Client: What is the target, and where is its site?

Consultant: It is a DksA C4-type domain-containing protein from Paenibacillaceae, possibly just one domain of it. The site spans several strands, neighbouring loops and parts of helices.

Client: Here is the target sequence: MKLELKEKLFTRFPWSIPDKSDTMSPWTQYTFECGDGWYQILWDMFTEIEEVYKNNGIKIKLTVGQIKQKFGELRVYIHDALPEVNELIVKYQEISVKICEGCGIESSIQRRVHYWTTLCDDCYDKRIEEARVGLG

And here is the starting design, a 68-residue minibinder: GNYDYDKKRDPPHPKEQLKDAKEFLSEKRSKLSKKTVKRMESLLKYLAKNPDDDDKLEELGMLEAVNA

Modelled complex:
Amino acid sequence: MKLELKEKLFTRFPWSIPDKSDTMSPWTQYTFECGDGWYQILWDMFTEIEEVYKNNGIKIKLTVGQIKQKFGELRVYIHDALPEVNELIVKYQEISVKICEGCGIESSIQRRVHYWTTLCDDCYDKRIEEARVGLG
Amino acid sequence: GNYDYDKKRDPPHPKEQLKDAKEFLSEKRSKLSKKTVKRMESLLKYLAKNPDDDDKLEELGMLEAVNA
Repeated sequence: MKLELKEKLFTRFPWSIPDKSDTMSPWTQYTFECGDGWYQILWDMFTEIEEVYKNNGIKIKLTVGQIKQKFGELRVYIHDALPEVNELIVKYQEISVKICEGCGIESSIQRRVHYWTTLCDDCYDKRIEEARVGLG
Repeated sequence: GNYDYDKKRDPPHPKEQLKDAKEFLSEKRSKLSKKTVKRMESLLKYLAKNPDDDDKLEELGMLEAVNA
């Protein structure tokens, strides 16, 4: 995810900002290890997490371990959170396989087998070309 | 780190992927670079013994997709 979008998420959800002292955490090192196309669903998930804590009358307290794409799915690892957060993680993982990771559109996307991606054709072609260049 | 984020995963199906990658390599060997062939053979040998290594499964899938 590009820096501009990461900064917008951290500004809106300051409780998600990494603990710099946890130098071995992927959340501290990399933050959002996914494409820009999932920015909005992460915003929506964080909004619902806030509502869970607000509805329980308690301050938000949780630890983000990692947020990444793996096998074409959004994977969110949060611990020390209210049990309802686990249900939201599952909900947004299921949403993510319907949304292009590259650009965020819901139409003309495909889940590609073996190189597991959730991308529209244009974003897939860009991903493949980037991978070819990396192989040199 | 302070967490375990790879305890359980949804598929891929490693046995089916390894079979398909072997077929791809057999059909495309003459059109692939020597470096790509060597890397795919190394991954196939490793993954036969370590089918749970998600990063290596993803690399194998990427090599097939890039060279399709």

Consultant: The structures and the verdicts on binding are all computed, with no experiment behind them. Each step mutates the running best and is judged against it.

Client: The first step changes the binder's Asp54 to Gly, Asp55 to Glu and Gly61 to Arg. What happens?

Consultant: All lie in helix 3. Asp54 rests on the target's Lys70 and Phe71, Gly61 grazes its His114 and Tyr115, and Asp55 has no steady partner. Predicted binding is much weaker, with no reliable pose. Glycine may loosen the helix, or arginine may crowd the loop opposite.

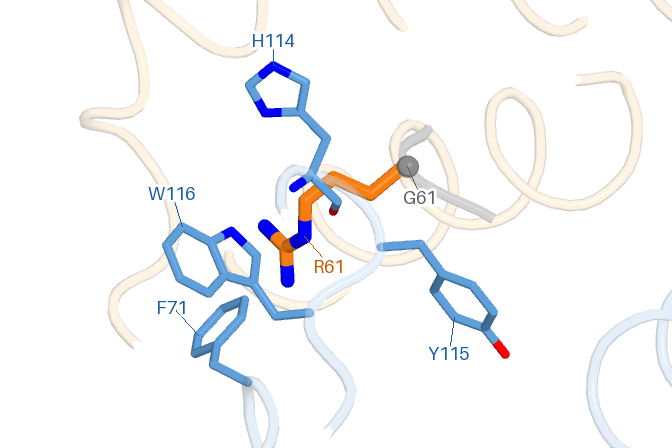
Gly61 to Arg, overlaid on the earlier pose near Phe71, His114, Tyr115 and Trp116, with the old side chain gray, the new orange and target residues blue. Here and below, any dashes link polar atoms that lie close in one sampled model; a bond that most other predictions lack is treated as absent in the text.

Client: What about Asp6 to Phe?

Consultant: Asp6, in helix 1, only brushes the target's Tyr77. Predicted binding is about the same. The binder shifts and the ring lies against the target's Arg75, Val76 and Gln93, apparently for no net gain.

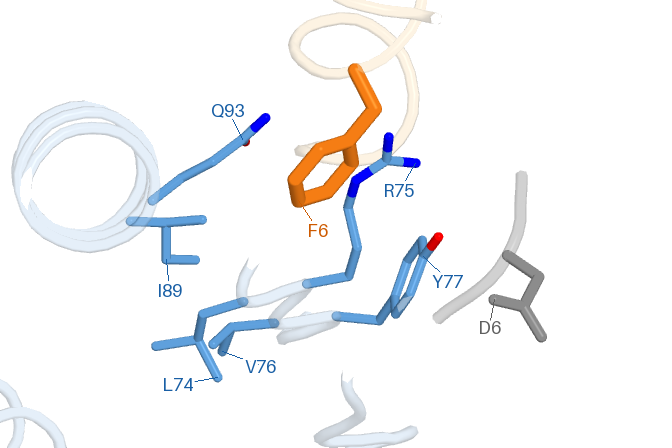
Asp6 to Phe, overlaid on the new pose near Arg75, Val76 and Gln93.

Client: And Tyr3 to Met, Pro12 to Tyr and Met62 to Ile?

Consultant: In helix 1, Tyr3 has no lasting contact and Pro12 sits on the target's Trp116. Met62, in helix 3, lies against the target's Tyr115, Ala131 and Leu135. This combination gives weaker predicted binding and an uncertain pose. Branched isoleucine may lack methionine's reach, though the other mutations could be responsible.

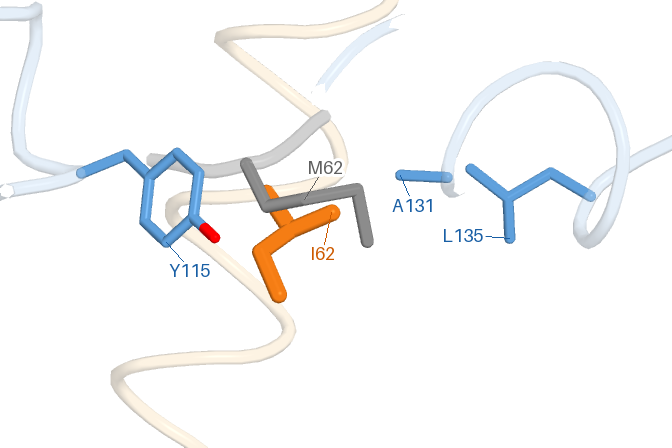
Met62 to Ile beside Tyr115, Ala131 and Leu135.

Client: How does Asp6 to Trp fare?

Consultant: The aspartate has only its faint contact with the target's Tyr77. Predicted binding hardly changes. In a shifted pose, tryptophan meets the target's Arg75, Tyr77, Ile89 and Gln93 and hydrogen-bonds to its Val76 backbone, while the binder's Tyr3 reaches Tyr77. More contact need not mean a better interface.

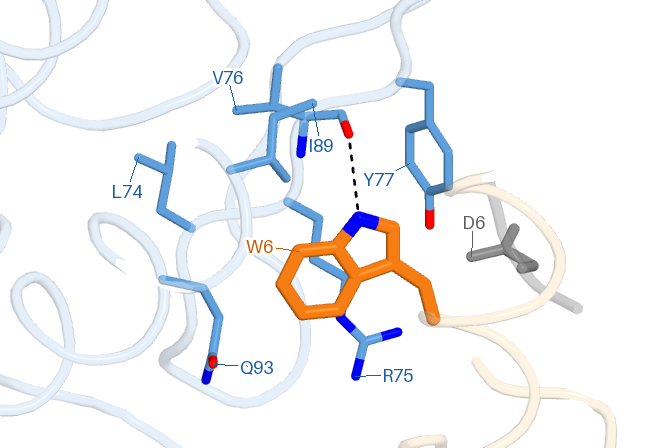
Asp6 to Trp, overlaid on the new pose near Arg75, Val76, Tyr77, Ile89 and Gln93.

Client: What does Arg9 to Trp do?

Consultant: Arg9, in helix 1, skims the target's Phe71 and Arg75. Predicted binding stays level. The binder moves, tryptophan settles on the target's Glu73, and the binder's Val66 loses the target's Ile128, so gain and loss may cancel.

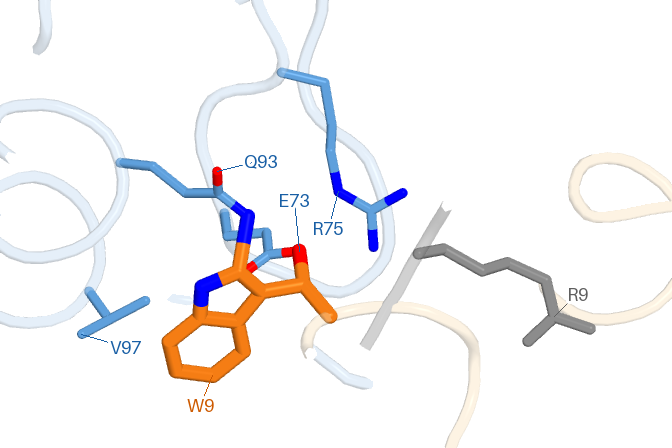
Arg9 to Trp, overlaid on the new pose near Glu73, Arg75 and Gln93.

Client: And Asp6 to Asn?

Consultant: This removes the charge from a residue at the edge of the target's Tyr77. There is no real change in predicted binding. The pose shifts, with asparagine against the target's Arg75 and Tyr77. The binder's Glu58 gains the target's Lys70 and a hydrogen bond to its Phe71 backbone, and the binder's Val66 reaches the target's Leu135. The charge seems dispensable here.

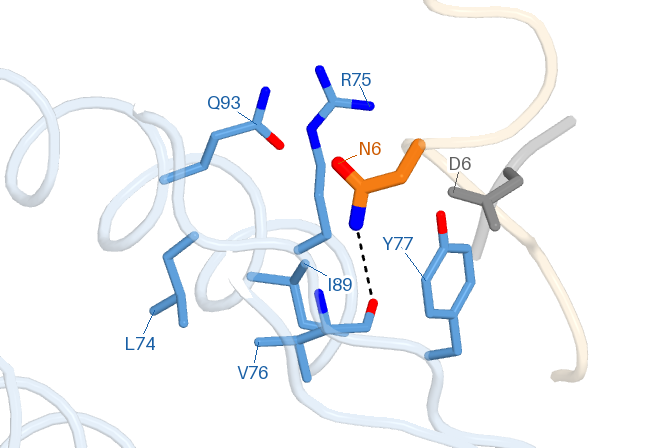
Asp6 to Asn, overlaid on the new pose near Arg75 and Tyr77.

Client: What about Asp54 to Leu, Met62 to Lys and Ala65 to Asp?

Consultant: Along helix 3, Asp54 touches the target's Lys70 and Phe71, Met62 its Tyr115, Ala131 and Leu135, and Ala65 its Tyr115. Predicted binding becomes far weaker, and no dependable pose emerges. Placing two charges against a largely nonpolar patch is a plausible cause, though neither is tested alone.

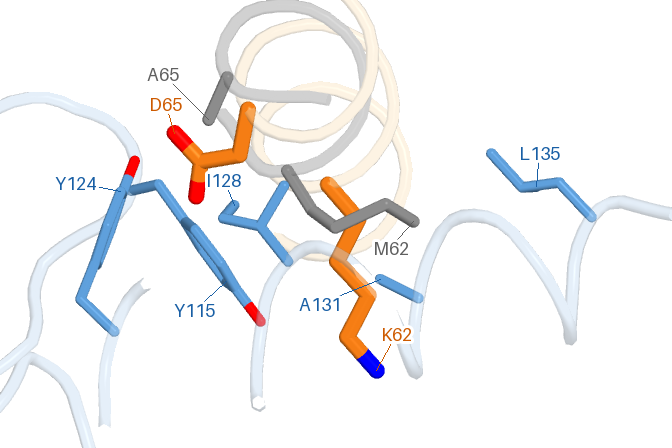
Ala65 to Asp and Met62 to Lys, overlaid on the earlier pose near Tyr115, Ala131 and Leu135.

Client: And Asp6 to Glu?

Consultant: This lengthens the acid that grazes the target's Tyr77. Predicted binding is essentially unchanged. Glutamate finds no steady partner, the pose shifts, and the binder's Glu58 hydrogen-bonds to the target's Phe71 backbone. Position 6 appears tolerant in this design.

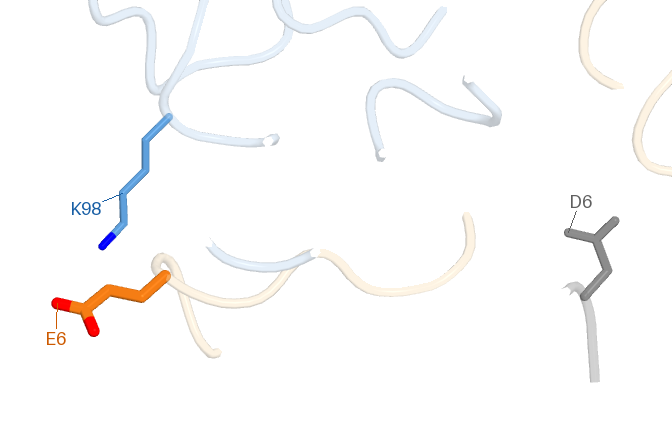
Asp6 to Glu, overlaid on the new pose with the target's Lys98.

Client: What happens with Pro12 to Asn?

Consultant: Pro12 leans on the target's Trp116. With asparagine, predicted binding is much weaker and the placement is uncertain. Proline rings stack well on aromatics and restrict the backbone, so either property could be what is missed.

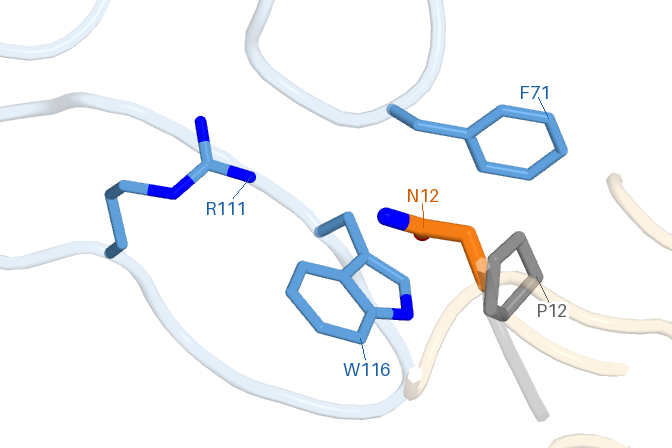
Pro12 to Asn, overlaid on the earlier pose near Phe71, Arg111 and Trp116.

Client: How about Gly61 to Ser?

Consultant: Gly61 sits just within reach of the target's His114 and Tyr115. Serine leaves predicted binding weaker. With no trustworthy pose, the contacts cannot explain why.

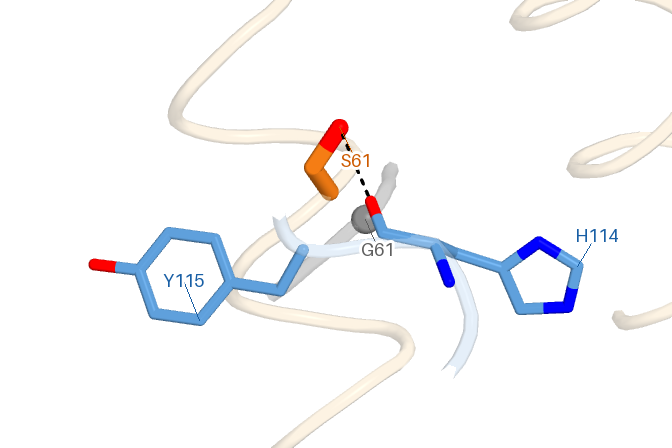
Gly61 to Ser beside His114 and Tyr115.

Client: And Val66 to Thr?

Consultant: Val66, in helix 3, nestles against the target's Ile128, Ala131 and Arg132, with a backbone hydrogen bond to Arg132. Predicted binding is far weaker, without a settled pose. Threonine keeps the shape but swaps a methyl for a hydroxyl, suggesting that nonpolar packing matters here.

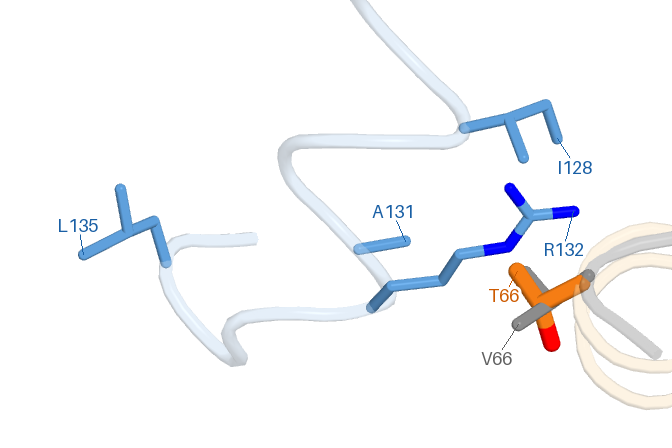
Val66 to Thr beside Ile128, Ala131, Arg132 and Leu135.

Client: What about Tyr5 to Ala, Glu58 to Asp and Met62 to Val?

Consultant: Tyr5, in helix 1, brushes the target's Tyr77. Glu58 and Met62, in helix 3, both touch its Tyr115, and Met62 also meets Ala131 and Leu135. The result is weaker predicted binding and an unreliable pose. All three side chains shrink, so lost reach may be the shared problem.

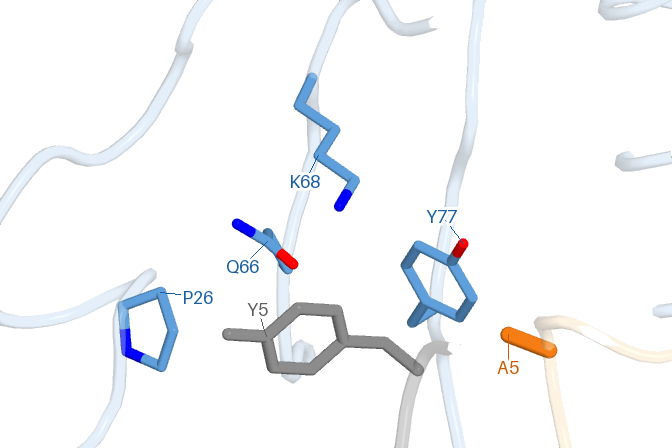
Tyr5 to Ala, overlaid on the earlier pose near Gln66, Lys68 and Tyr77.

Client: What does Arg9 to Glu do?

Consultant: Arg9 makes glancing contact with the target's Phe71 and Arg75. Reversing its charge makes predicted binding weaker and leaves the pose in doubt. Since neutral tryptophan is tolerated, the acid may be the trouble, perhaps repelled by the target's Glu73.

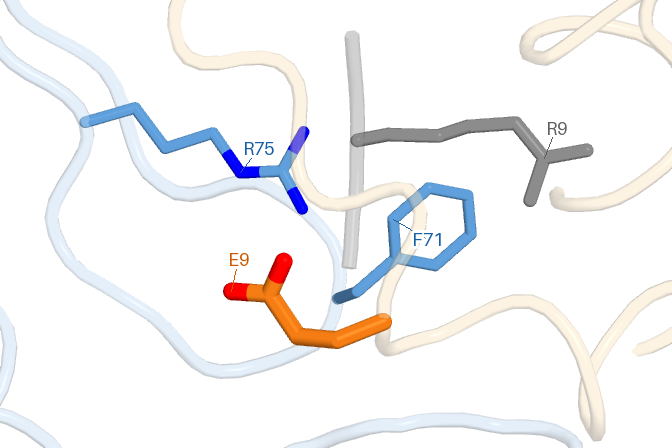
Arg9 to Glu, overlaid on the earlier pose near Phe71 and Arg75.

Client: And Asp6 to Arg, Asp54 to Asn and Glu64 to Asp?

Consultant: Asp6 grazes the target's Tyr77, Asp54 rests on its Lys70 and Phe71, and Glu64, in helix 3, skims its His114. Together the mutations make predicted binding much weaker, with no clear pose. The new arginine might repel the target's Arg75, but that is only a guess.

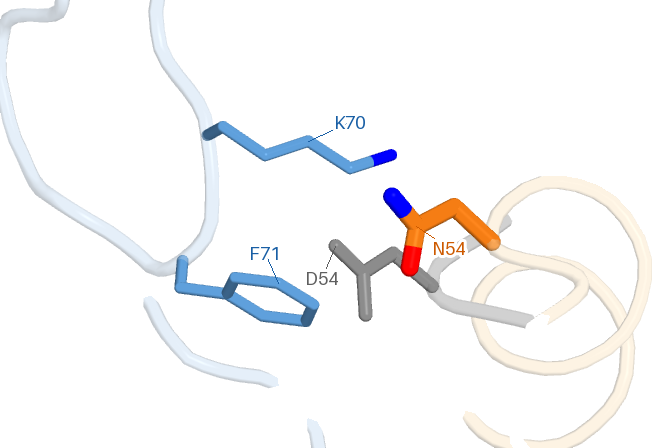
Asp54 to Asn, overlaid on the earlier pose near Lys70 and Phe71.

Client: How about Tyr5 to Asn, Pro12 to Phe and Gly61 to Trp?

Consultant: Tyr5 lightly touches the target's Tyr77, Pro12 lies on its Trp116, and Gly61 borders its His114 and Tyr115. Predicted binding comes out far weaker, and the binder has no convincing placement. Losing the proline could suffice, although a bulky tryptophan might also clash.

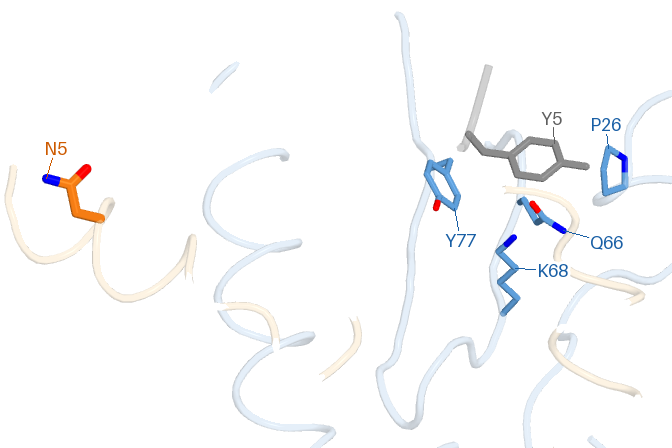
Tyr5 to Asn, overlaid on the earlier pose near Gln66, Lys68 and Tyr77.

Client: And Asp54 to Tyr, Gly61 to Asn and Glu64 to Ala?

Consultant: Asp54 lies on the target's Lys70 and Phe71, Gly61 borders its His114 and Tyr115, and Glu64 brushes its His114. Predicted binding is stronger, and this becomes the running best. Tyr54 keeps the same partners, Asn61 sits against His114 and Tyr115 and hydrogen-bonds to the His114 backbone, and Ala64 has no steady contact.

In the binder, Glu58 also gains a hydrogen bond to the target's Gln69, while Gln17 loses its packing on His114 and Asp20 its hydrogen bond there. An aromatic ring may suit Phe71, and an amide may reach a backbone that serine cannot, but no single mutation can take the credit.

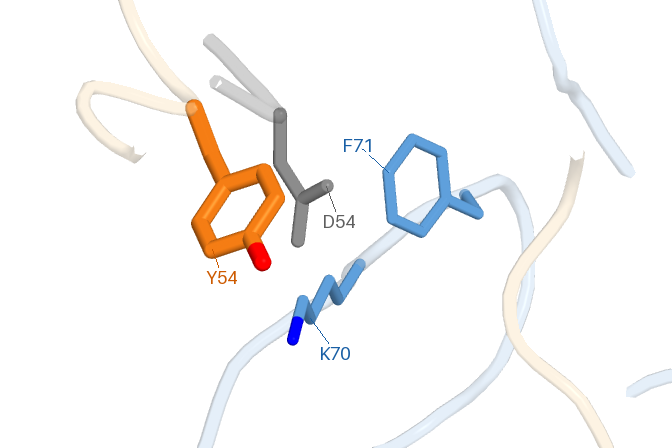
Asp54 to Tyr beside Lys70 and Phe71.

Client: On that design, what does Pro14 to Ile do?

Consultant: Pro14, in helix 1, has no steady target contact. Replacing it makes predicted binding much stronger, so Ile14 joins the running best. It only grazes the target's Phe71, but the binder's His13 now lies on the target's Phe71 and Trp116, and the binder's Tyr3 on the target's Tyr77. The binder's Tyr5 and Pro11 let go of the target's Glu73 and Phe71, respectively. The benefit is probably indirect: removing a proline may let the helix settle differently.

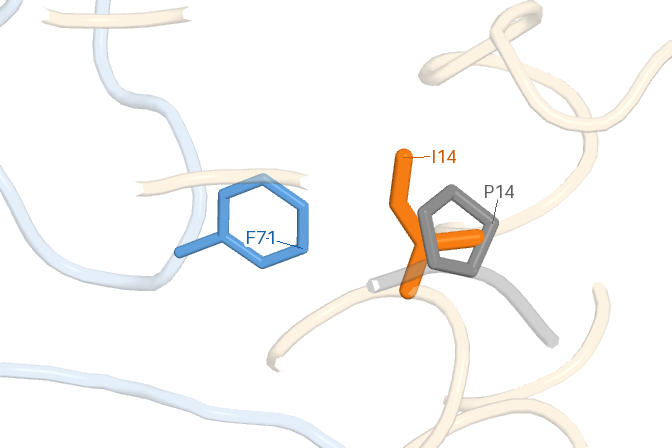
Pro14 to Ile, overlaid on the new pose near Phe71.

Client: And Pro11 to Lys?

Consultant: Pro11, in helix 1, now has no steady partner on the target. Predicted binding is stronger with lysine, which is carried into the running best. Lys11 has no steady partner either, so contacts don't explain the gain; a more regular helix is one possibility.

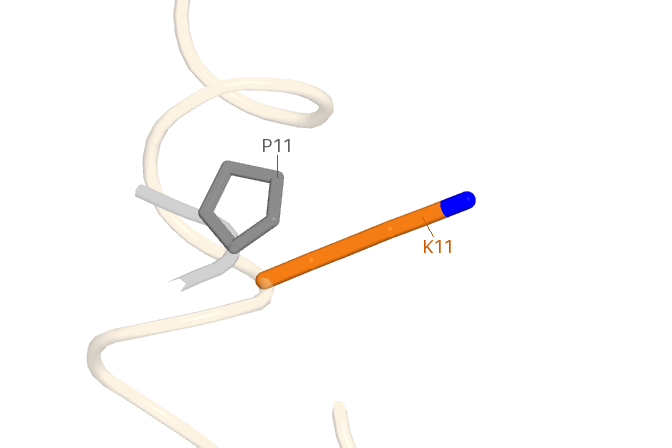
Pro11 to Lys, with no target residue close enough to draw.

Client: What about Gly1 to Phe, His13 to Leu and Val66 to Glu?

Consultant: Gly1, in the opening loop, forms a backbone-to-backbone hydrogen bond with the target's Val76. His13 lies on the target's Phe71 and Trp116, and Val66 on its Ala131 and Arg132. Predicted binding is weaker. Phe1 loses its hold, Leu13 keeps both partners, and Glu66 keeps its own and adds a backbone hydrogen bond to Arg132. The binder's Asn61 gains the target's Tyr115, but its Leu63 loses the target's Leu135. The lost contacts or the polar residue at 66 could be responsible.

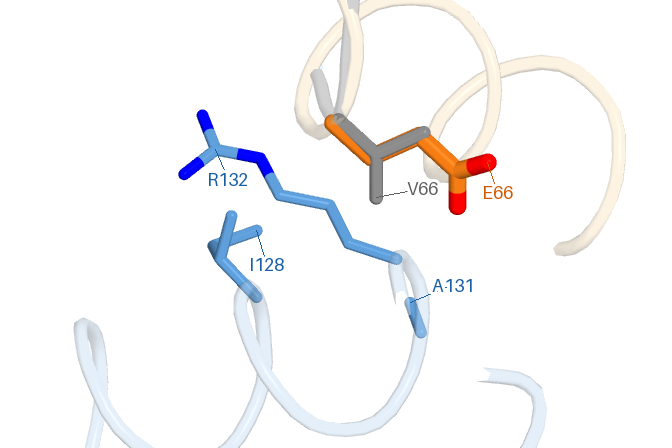
Val66 to Glu beside Ile128, Ala131 and Arg132.

Client: Which design is best overall?

Consultant: The one carrying Pro11 to Lys, Pro14 to Ile, Asp54 to Tyr, Gly61 to Asn and Glu64 to Ala. Its predicted binding is much stronger than the starting design's, and its modelled interface is confident.

Its sequence is: GNYDYDKKRDKPHIKEQLKDAKEFLSEKRSKLSKKTVKRMESLLKYLAKNPDDYDKLEELNMLAAVNA

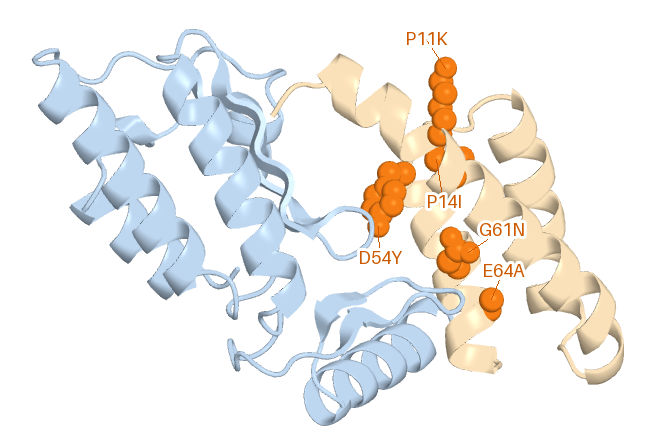
The final complex, with the target pale blue, the binder pale orange and side chains that differ from the start as orange spheres.

Client: So what does this target want from a binder?

Consultant: The predictions favor covering its exposed aromatics. The binder's His13 and Gln17 lie on the target's Phe71 and Trp116, and its Tyr54 and Leu57 also meet Phe71. The binder's Asp20, Phe24, Asn61 and Ala64 surround the target's His114. Nonpolar side chains are favored at binder positions 62, 63 and 66, facing the target's Tyr115, Ala131, Leu135 and Arg132.

Along the strands, the predictions favor matched polar groups. The binder's Asp6 forms a salt bridge with the target's Arg75, Arg9 with the target's Glu73, and Asp10 with the target's Lys70 and Arg75, although position 6 tolerates several substitutes in the starting design. The binder's Tyr54 and Glu58 hydrogen-bond to the target's Gln69, its Tyr3 to the target's Gln66, and its Gly1 to the target's Val76 backbone.

In the binder, they favor replacing the prolines at 11 and 14 while keeping Pro12. They weigh against an acid at 9, serine at 61 and polar residues at 66, and, less certainly, against shortening or charging Met62.